Scientist: The binder, an antibody Fv, covers two helical stretches and the neighbouring strands and loops of an HPr domain-containing protein from Alphaproteobacteria. Each chain is numbered sequentially.

Target: MSDTQPTGSPNAQGADGPLTRELQIVNKKGLHARASAKFVQCVERFQSQVTVTRANETVGGTSIMGLMMLAAAPGTTITVVAKGKDAAQAMDAIAALVSGRFGEEE

Starting binder: VH: QVQLVQSGAEVKKPGSSVKVSCKASGGDFEDFYISWVRQAPGQGLEWMGGILLILGKTNYAQKFQGRVTITADESTSTAYMELSSLRSEDTAVYYCARLDVAILYGGFWGQGTLVTVSS VL: DIVMTQSPDSLAVSLGERATINCKSSQSLYYSGRQVILLAWYQQKPGQPPKLLIYWHNKRASGVPDRFSGSGSGTDFTLTISSLQAEDVAVYYCQQYFFFRFTFGQGTKVEIK

Folding the sequences together gives this model.
Amino acid sequence: MSDTQPTGSPNAQGADGPLTRELQIVNKKGLHARASAKFVQCVERFQSQVTVTRANETVGGTSIMGLMMLAAAPGTTITVVAKGKDAAQAMDAIAALVSGRFGEEE
Amino acid sequence: QVQLVQSGAEVKKPGSSVKVSCKASGGDFEDFYISWVRQAPGQGLEWMGGILLILGKTNYAQKFQGRVTITADESTSTAYMELSSLRSEDTAVYYCARLDVAILYGGFWGQGTLVTVSS
Amino acid sequence: DIVMTQSPDSLAVSLGERATINCKSSQSLYYSGRQVILLAWYQQKPGQPPKLLIYWHNKRASGVPDRFSGSGSGTDFTLTISSLQAEDVAVYYCQQYFFFRFTFGQGTKVEIK
């Protein structure tokens, strides 16, 4: 290899992670089936690995059934960890989704 | 009250497919996880797979991966289990069972559907 | 896959005596999100669907007599029938339902001695 490629690749905006946030569940039904599906759809827009922890149980951010098993009720907190080149963008999107009640009116 | 009603008994030839229905009523459909369990004559209970009705998301037991297809129709709260390439050892009673995912309670079973595979 | 192993395969007990059925899982069934153990016990009589006896390892389902109790921790669980009645002749199954996957023990047939 006569030429190196790393000199032309600037860092992605944001950290590679791991980034950690505590997010409060605010929608009436909590992390139920539809909310869990929306969470997964959000995570799948990004290339970062996402995990979610509640009550010492950790599940993958792309597992609908895992997210439902967390049983995160309104007023409870989930811990979200994102790792990867777009971790900051992923975390911002996830935080907005959760604070926005997963798009539910209540 | 929750009720699961299954389709009637079937007699099938080897190599064909069978599709069994399970209509769920009562409770919120968001909370329905429908599981399929079979029992061959004189044998124990064998889990085949399940589906979260509202989202159509499936789990399959490894033994049945590739031969079983589980689907749902949200508008009718009905789950379906289709087993292909039937063999005589697929003769069994097929049950649907509901897990209430909100409270993790699984006390609701259908009446069973006898599928007989014979030439 | 979580393997469920029951013992014994069959059990003969005199009327009014204690019947004990053991079940071992290949992994912990403790679900910290709800602080419950996702282990159930079922009774099945000939020609009938299974009937839920115990859920969350030690809670009796509605309508189940007090003589049925569940206990255990970690990977080791027990169903106890404190005073066997004639109507308790059946096959008993333990079941785990962790992460929406069902796995059953092979069953224990209980008979009157």
């Amino acid at each position: 290899m006569s030429d190196t490629q790393p000199t032309g690749s600037p860092n992605a905006q944001g950290a590679d992670g791991p980034l950690t946030r505590e997010l409060q569940i605010v929608n009436k039904k909590g992390l139920h089936a539809r909310a869990s599906a929306k969470f997964v759809q959000c995570v799948e827009r990004f290339q970062s690995q996402v995990t979610v922890t509640r009550a010492n149980e950790t599940v993958g951010g792309t597992s609908i059934m895992g997210l439902m098993m967390l049983a995160a009720a309104p007023g409870t907190t989930i811990t979200v960890v994102a790792k990867g080149k777009d971790a900051a963008q992923a975390m911002d999107a996830i935080a907005a989704l959760v604070s926005g009640r997963f798009g539910e009116e209540e | 009250q929750v009720q699961l009603v299954q389709s009637g008994a079937e007699v099938k030839k080897p190599g064909s497919s069978v599709k069994v229905s399970c209509k769920a009523s009562g409770g919120d459909f968001e909370d329905f996880y429908i599981s399929w369990v079979r029992q061959a004559p004189g044998q124990g209970l064998e889990w085949m797979g399940g589906i979260l009705l509202i989202l159509g998301k499936t789990n399959y037991a490894q033994k049945f991966q590739g031969r079983v297809t589980i689907t749902a129709d949200e508008s009718t709260s009905t789950a379906y289990m289709e087993l292909s390439s039937l063999r005589s050892e697929d003769t069994a009673v097929y049950y649907c069972a509901r897990l209430d995912v909100a409270i993790l309670y699984g006390g609701f079973w259908g009446q069973g559907t006898l599928v007989t595979v014979s030439s | 896959d979580i393997v469920m192993t029951q013992s014994p395969d069959s059990l003969a007990v005199s009327l009014g005596e204690r019947a004990t059925i053991n079940c071992k899982s290949s992994q912990s069934l403790y679900y910290s999100g709800r602080q419950v153990i996702l282990l159930a016990w079922y009774q099945q009589k000939p020609g009938q669907p299974p009937k839920l006896l115990i859920y969350w390892h030690n809670k009796r389902a509605s309508g189940v007599p007090d003589r049925f109790s569940g206990s255990g921790s970690g990977t080791d669980f027990t169903l106890t029938i404190s005073s066997l009645q004639a109507e308790d002749v059946a096959v008993y199954y333990c079941q785990q339902y962790f992460f929406f996957r069902f796995t059953f023990g092979q069953g224990t047939k209980v008979e009157i001695k």

Colleague: The structures and binding effects are all computed, not measured, and may be mistaken. Each mutant is compared with the baseline, the best design so far.

Scientist: Heavy-chain Leu52, in CDR-H2, rests against target Met68. Would L52N compromise the binder's hold?

Colleague: Yes, it likely would. No reliable bound structure emerges, but a polar amide is presumably a poor partner for methionine.

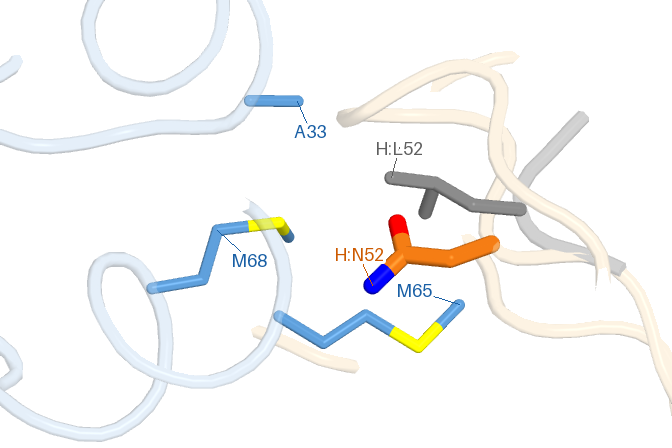
Heavy-chain L52N overlaid on the baseline pose near target Ala33, Met65 and Met68, with the old side chain gray, the new orange and the target blue. Here and below, any dashes link polar atoms that lie close in one sampled model; the description keeps to bonds found in a majority of the models.

Scientist: Light-chain Phe100, in CDR-L3, touches target Met65 and Met69. Is binding enhanced by F100S?

Colleague: No, it is predicted to diminish. The binding arrangement is uncertain, though small, polar serine probably leaves those methionines uncovered.

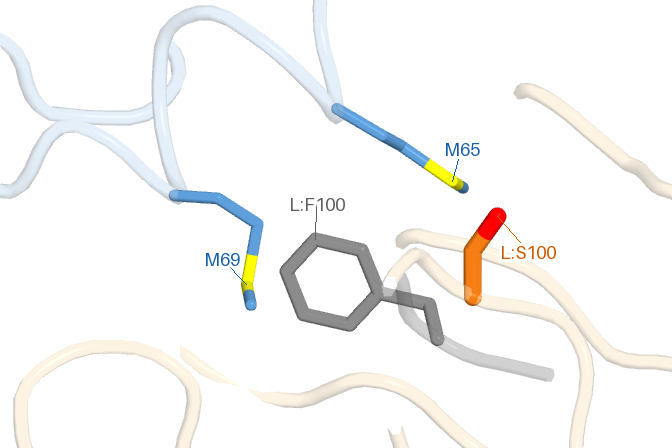
Light-chain F100S overlaid on the baseline pose near target Met65 and Met69.

Scientist: Light-chain Leu38, in CDR-L1, only grazes target Met69. Is L38I an improvement or a regression?

Colleague: Neither; it is predicted to perform on par, so the baseline stands. Isoleucine makes no lasting target contact, but there seems little to lose.

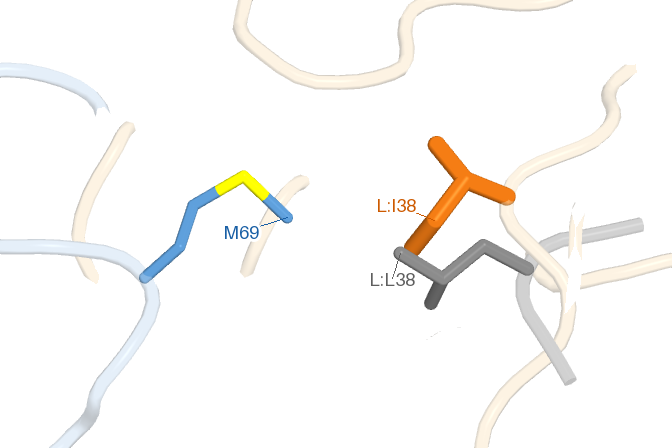
Light-chain L38I near target Met69.

Scientist: Heavy-chain Ile54 leans on target Arg34, and light-chain Phe100 on target Met65 and Met69. Would I54L together with F100N loosen the hold?

Colleague: Probably, yes. The complex can't be modelled with confidence. Putting asparagine against the methionines is suspect, but neither swap is isolated.

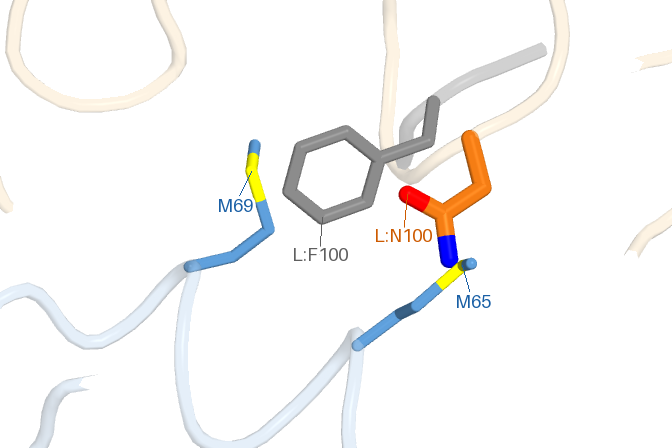
Light-chain F100N overlaid on the baseline pose near target Met65 and Met69.

Scientist: Does light-chain F100H, replacing that same methionine-facing ring, enhance binding?

Colleague: No, predicted binding drops, again without a dependable structure. Histidine keeps a ring but is polar, suggesting that this spot needs hydrophobicity.

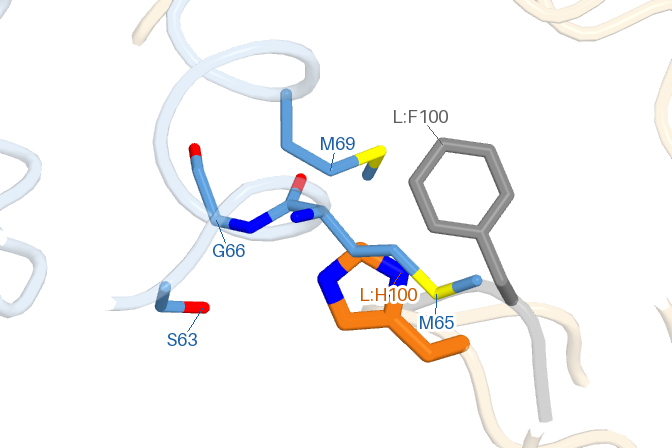
Light-chain F100H overlaid on the baseline pose near target Ser63, Met65, Gly66 and Met69.

Scientist: Light-chain Gly33, in CDR-L1, hydrogen-bonds through its backbone to target Arg54. Is G33A a step forward or back?

Colleague: A large predicted step forward, and the new baseline. Alanine keeps that bond and adds contact with target Glu57 and Leu70. Light-chain Arg34 gains hydrogen bonds to the backbone of target Met68 and Met69, although light-chain Tyr31 loses one to target Leu70. The methyl may fill a gap and steady the loop.

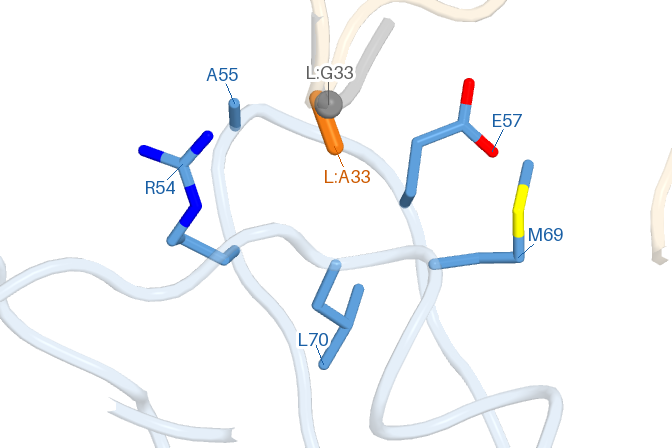
Light-chain G33A among target Arg54, Ala55, Glu57, Met69 and Leu70.

Scientist: Light-chain Tyr31 lies against target Glu57 and Met69. Would Y31F compromise the hold?

Colleague: Unlikely; it would probably tighten, so this becomes the baseline. Phenylalanine keeps both contacts and reaches target Leu70. Shedding the hydroxyl plausibly suits these largely nonpolar neighbours.

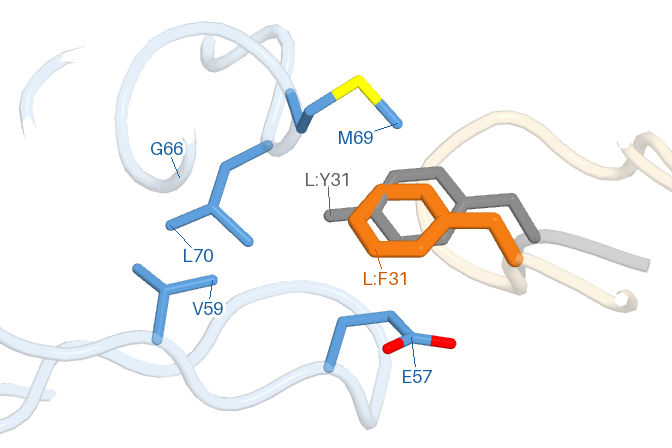
Light-chain Y31F among target Glu57, Val59, Gly66, Met69 and Leu70.

Scientist: Heavy-chain Val101, in CDR-H3, touches target Met68, while light-chain Phe31 meets target Glu57, Met69 and Leu70. Is binding enhanced by V101D with F31N?

Colleague: No, it is predicted to fall sharply, and the placement is unreliable. Both swaps bring polar groups to greasy surfaces, and their shares of the loss can't be separated.

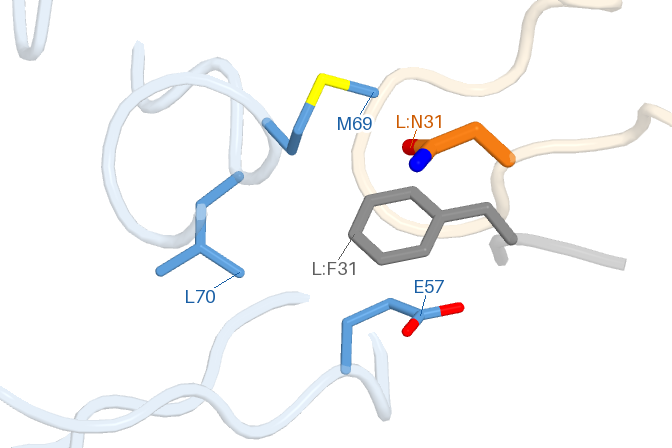
Light-chain F31N near target Glu57, Met69 and Leu70.

Scientist: Light-chain Arg34 bonds to the backbone of target Met68 and Met69, and touches target Met69 and Ala71. Is R34W an improvement or a regression?

Colleague: A large predicted regression. Tryptophan merely brushes target Met68, and both hydrogen bonds vanish. A rigid indole probably can't replace arginine's flexible reach and multiple hydrogen-bond donors.

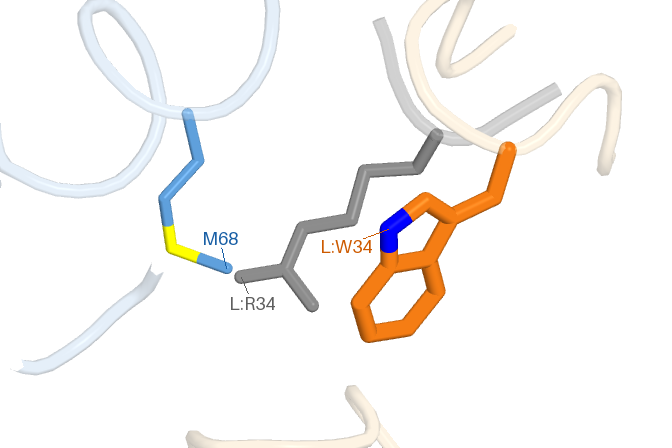
Light-chain R34W near target Met68, with the old binder overlaid on the new pose.

Scientist: In CDR-H2, heavy-chain Leu55 contacts target Ala33, Arg34, Ala37 and Ile64, and heavy-chain Lys57 now contacts target Met65. Would L55V with K57D weaken the hold?

Colleague: Unlikely; it is expected to tighten, and both swaps enter the baseline. Valine keeps leucine's partners, aspartate sits against target Ile64, and heavy-chain Asp31 and Asn59 pick up target Met68 and Met65, respectively. Shorter side chains may let the loop settle closer, but neither swap can take sole credit.

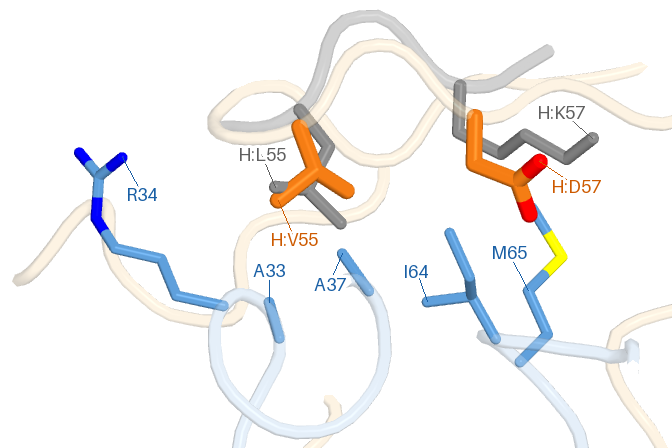
Heavy-chain L55V and K57D near target Ala33, Arg34, Ala37, Ile64 and Met65.

Scientist: Heavy-chain Asp57 touches target Ile64, and light-chain Arg34 still bonds to the backbone of target Met68 and Met69. Do heavy-chain D57Y and light-chain R34W together enhance binding?

Colleague: No, the predicted loss is large. Tyrosine still meets target Ile64, while tryptophan keeps the bond to target Met69 but not to Met68. R34W does similar damage alone, so it could account for this, leaving tyrosine's effect unknown.

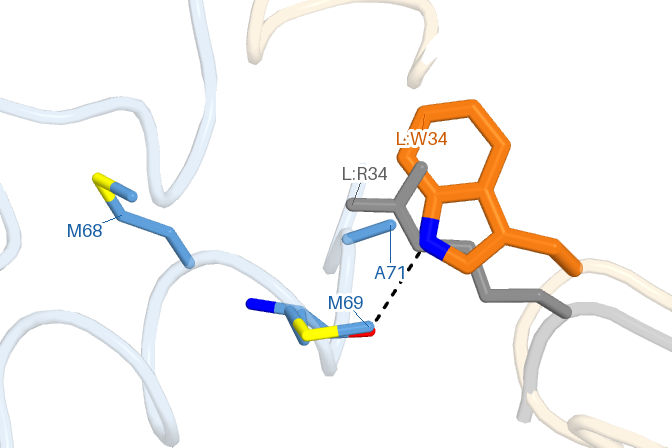
Light-chain R34W near target Met68, Met69 and Ala71.

Scientist: Heavy-chain Leu99, in CDR-H3, has no persistent target contact. Is L99V better or worse than the baseline?

Colleague: Worse, by prediction. Valine makes no steady contact either, and heavy-chain Asp31 loses target Met68. Direct contacts don't explain this; leucine may support the loops from behind.

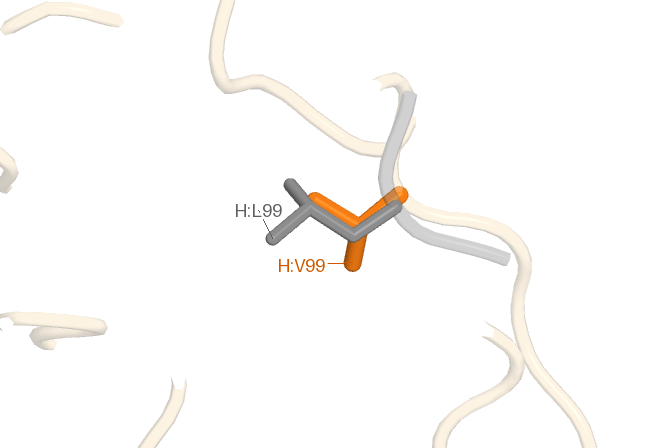
Heavy-chain L99V, with no target residue close enough to be drawn.

Scientist: Light-chain Phe100 still sits against target Met65 and Met69. Would F100L compromise the hold?

Colleague: Unlikely; it would probably strengthen, giving a new baseline. Leucine touches both methionines, and heavy-chain Glu30 gains a bond to the backbone of target Arg34. Given the serine and histidine mutants, the site seems to need a sizeable nonpolar group, aromatic or not.

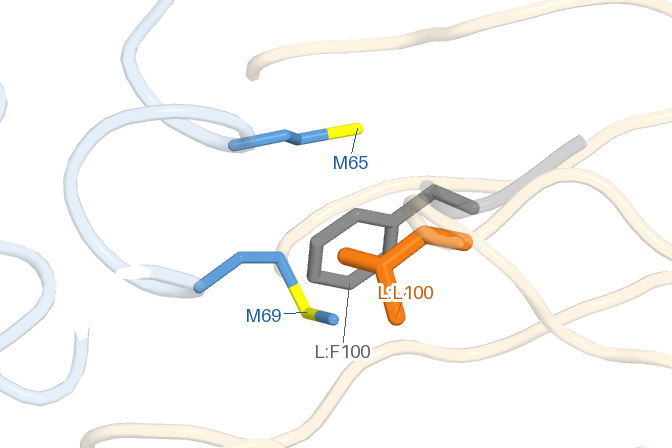
Light-chain F100L against target Met65 and Met69.

Scientist: Heavy-chain Glu30, in CDR-H1, hydrogen-bonds to target His32 and Arg34, and forms a salt bridge with the latter. Is binding enhanced by E30D?

Colleague: No, it is essentially unaltered in the prediction, and glutamate stays. Aspartate gives up those contacts for a salt bridge with target Lys29. This basic patch apparently offers an acid more than one partner.

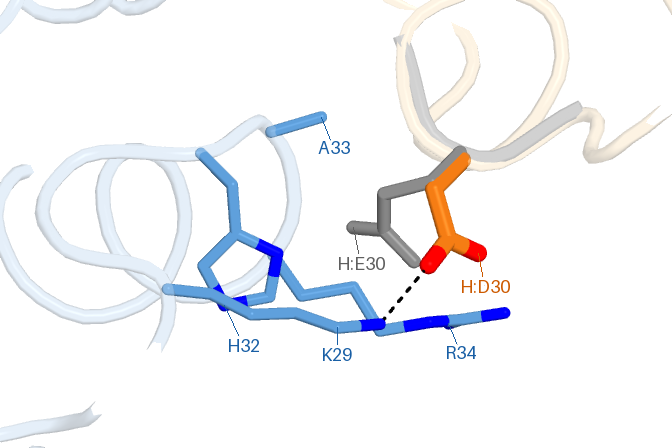
Heavy-chain E30D near target Lys29, His32, Ala33 and Arg34.

Scientist: Light-chain Phe31 currently touches target Glu57 and Met69. Is F31N alone an improvement or a regression?

Colleague: A predicted regression. Asparagine keeps target Glu57 but trades nonpolar contact with target Met69 for a hydrogen bond to its backbone, which evidently doesn't compensate.

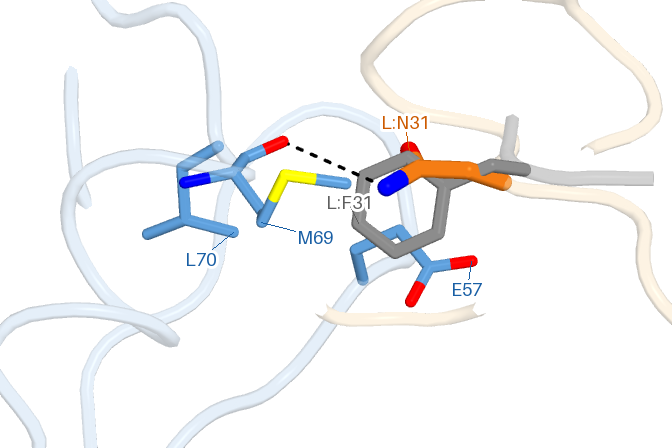
Light-chain F31N beside target Glu57, Met69 and Leu70.

Scientist: Would heavy-chain D57N, changing the aspartate against target Ile64, compromise the hold?

Colleague: Yes, probably. Asparagine still touches target Ile64, but heavy-chain Asp31 loses target Ala33 and Met68, and heavy-chain Val55 loses target Ala37. The charge may matter, though no salt bridge explains why.

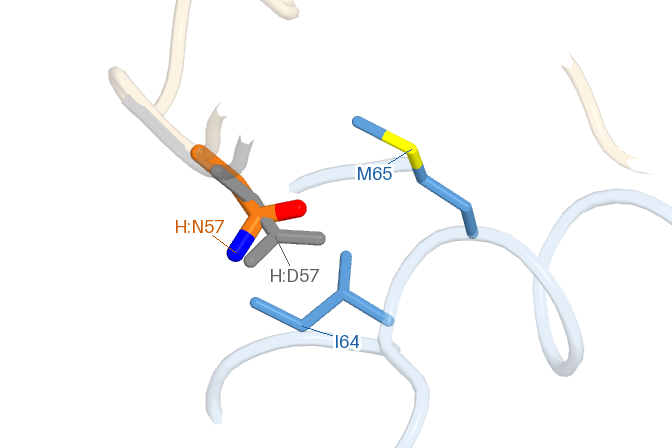
Heavy-chain D57N near target Ile64 and Met65.

Scientist: Does light-chain F31L, replacing the ring against target Glu57 and Met69, enhance binding?

Colleague: No, predicted binding is about the same, so phenylalanine stays. Leucine keeps both contacts, suggesting that nonpolar bulk matters more than the ring.

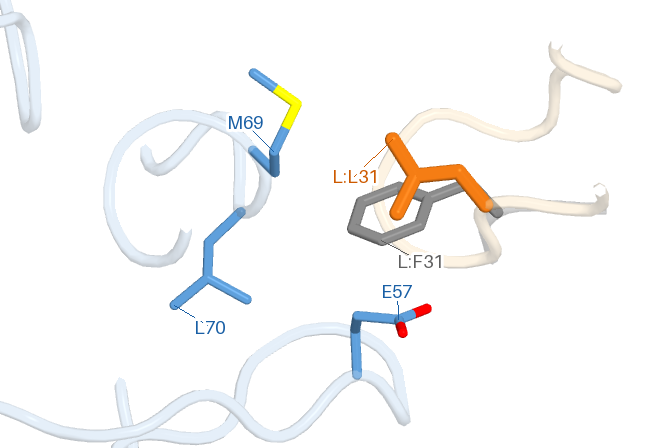
Light-chain F31L beside target Glu57, Met69 and Leu70.

Scientist: Which design is best overall?

Colleague: The one combining heavy-chain L55V and K57D with light-chain Y31F, G33A and F100L. Its interface is confidently modelled, and it is predicted to bind far better than the starting design.

Final binder: VH: QVQLVQSGAEVKKPGSSVKVSCKASGGDFEDFYISWVRQAPGQGLEWMGGILLIVGDTNYAQKFQGRVTITADESTSTAYMELSSLRSEDTAVYYCARLDVAILYGGFWGQGTLVTVSS VL: DIVMTQSPDSLAVSLGERATINCKSSQSLYFSARQVILLAWYQQKPGQPPKLLIYWHNKRASGVPDRFSGSGSGTDFTLTISSLQAEDVAVYYCQQYFFLRFTFGQGTKVEIK

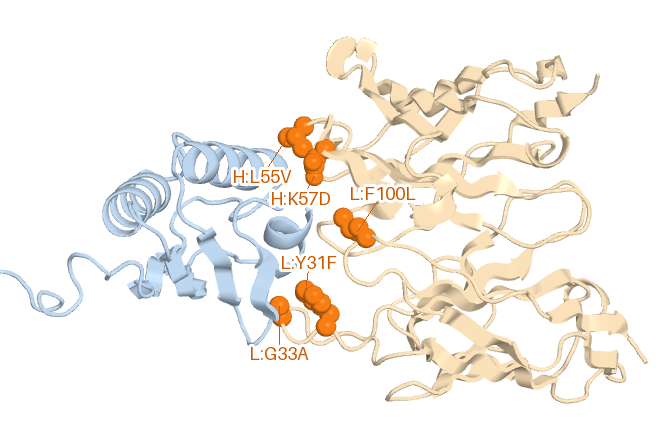
The final complex, with the target pale blue, the binder pale orange and side chains that differ from the start shown as orange spheres.

Scientist: So what does this target want from a binder?

Colleague: The predictions favor nonpolar cover for target Met65, Met68 and Met69: leucine at heavy-chain 52 and light-chain 100, and phenylalanine or leucine at light-chain 31. Heavy-chain Val101 belongs to that cover too, though it is never swapped alone. Around the edge, they favor alanine at light-chain 33 beside target Leu70, arginine at light-chain 34 for backbone hydrogen bonds, and heavy-chain Val55 paired with Asp57. Either acid serves at heavy-chain 30, facing target Lys29 and Arg34.

They argue against polar side chains on the methionine patch, tryptophan at light-chain 34, asparagine at heavy-chain 57, and shortening heavy-chain Leu99, even though it makes no steady contact with the target.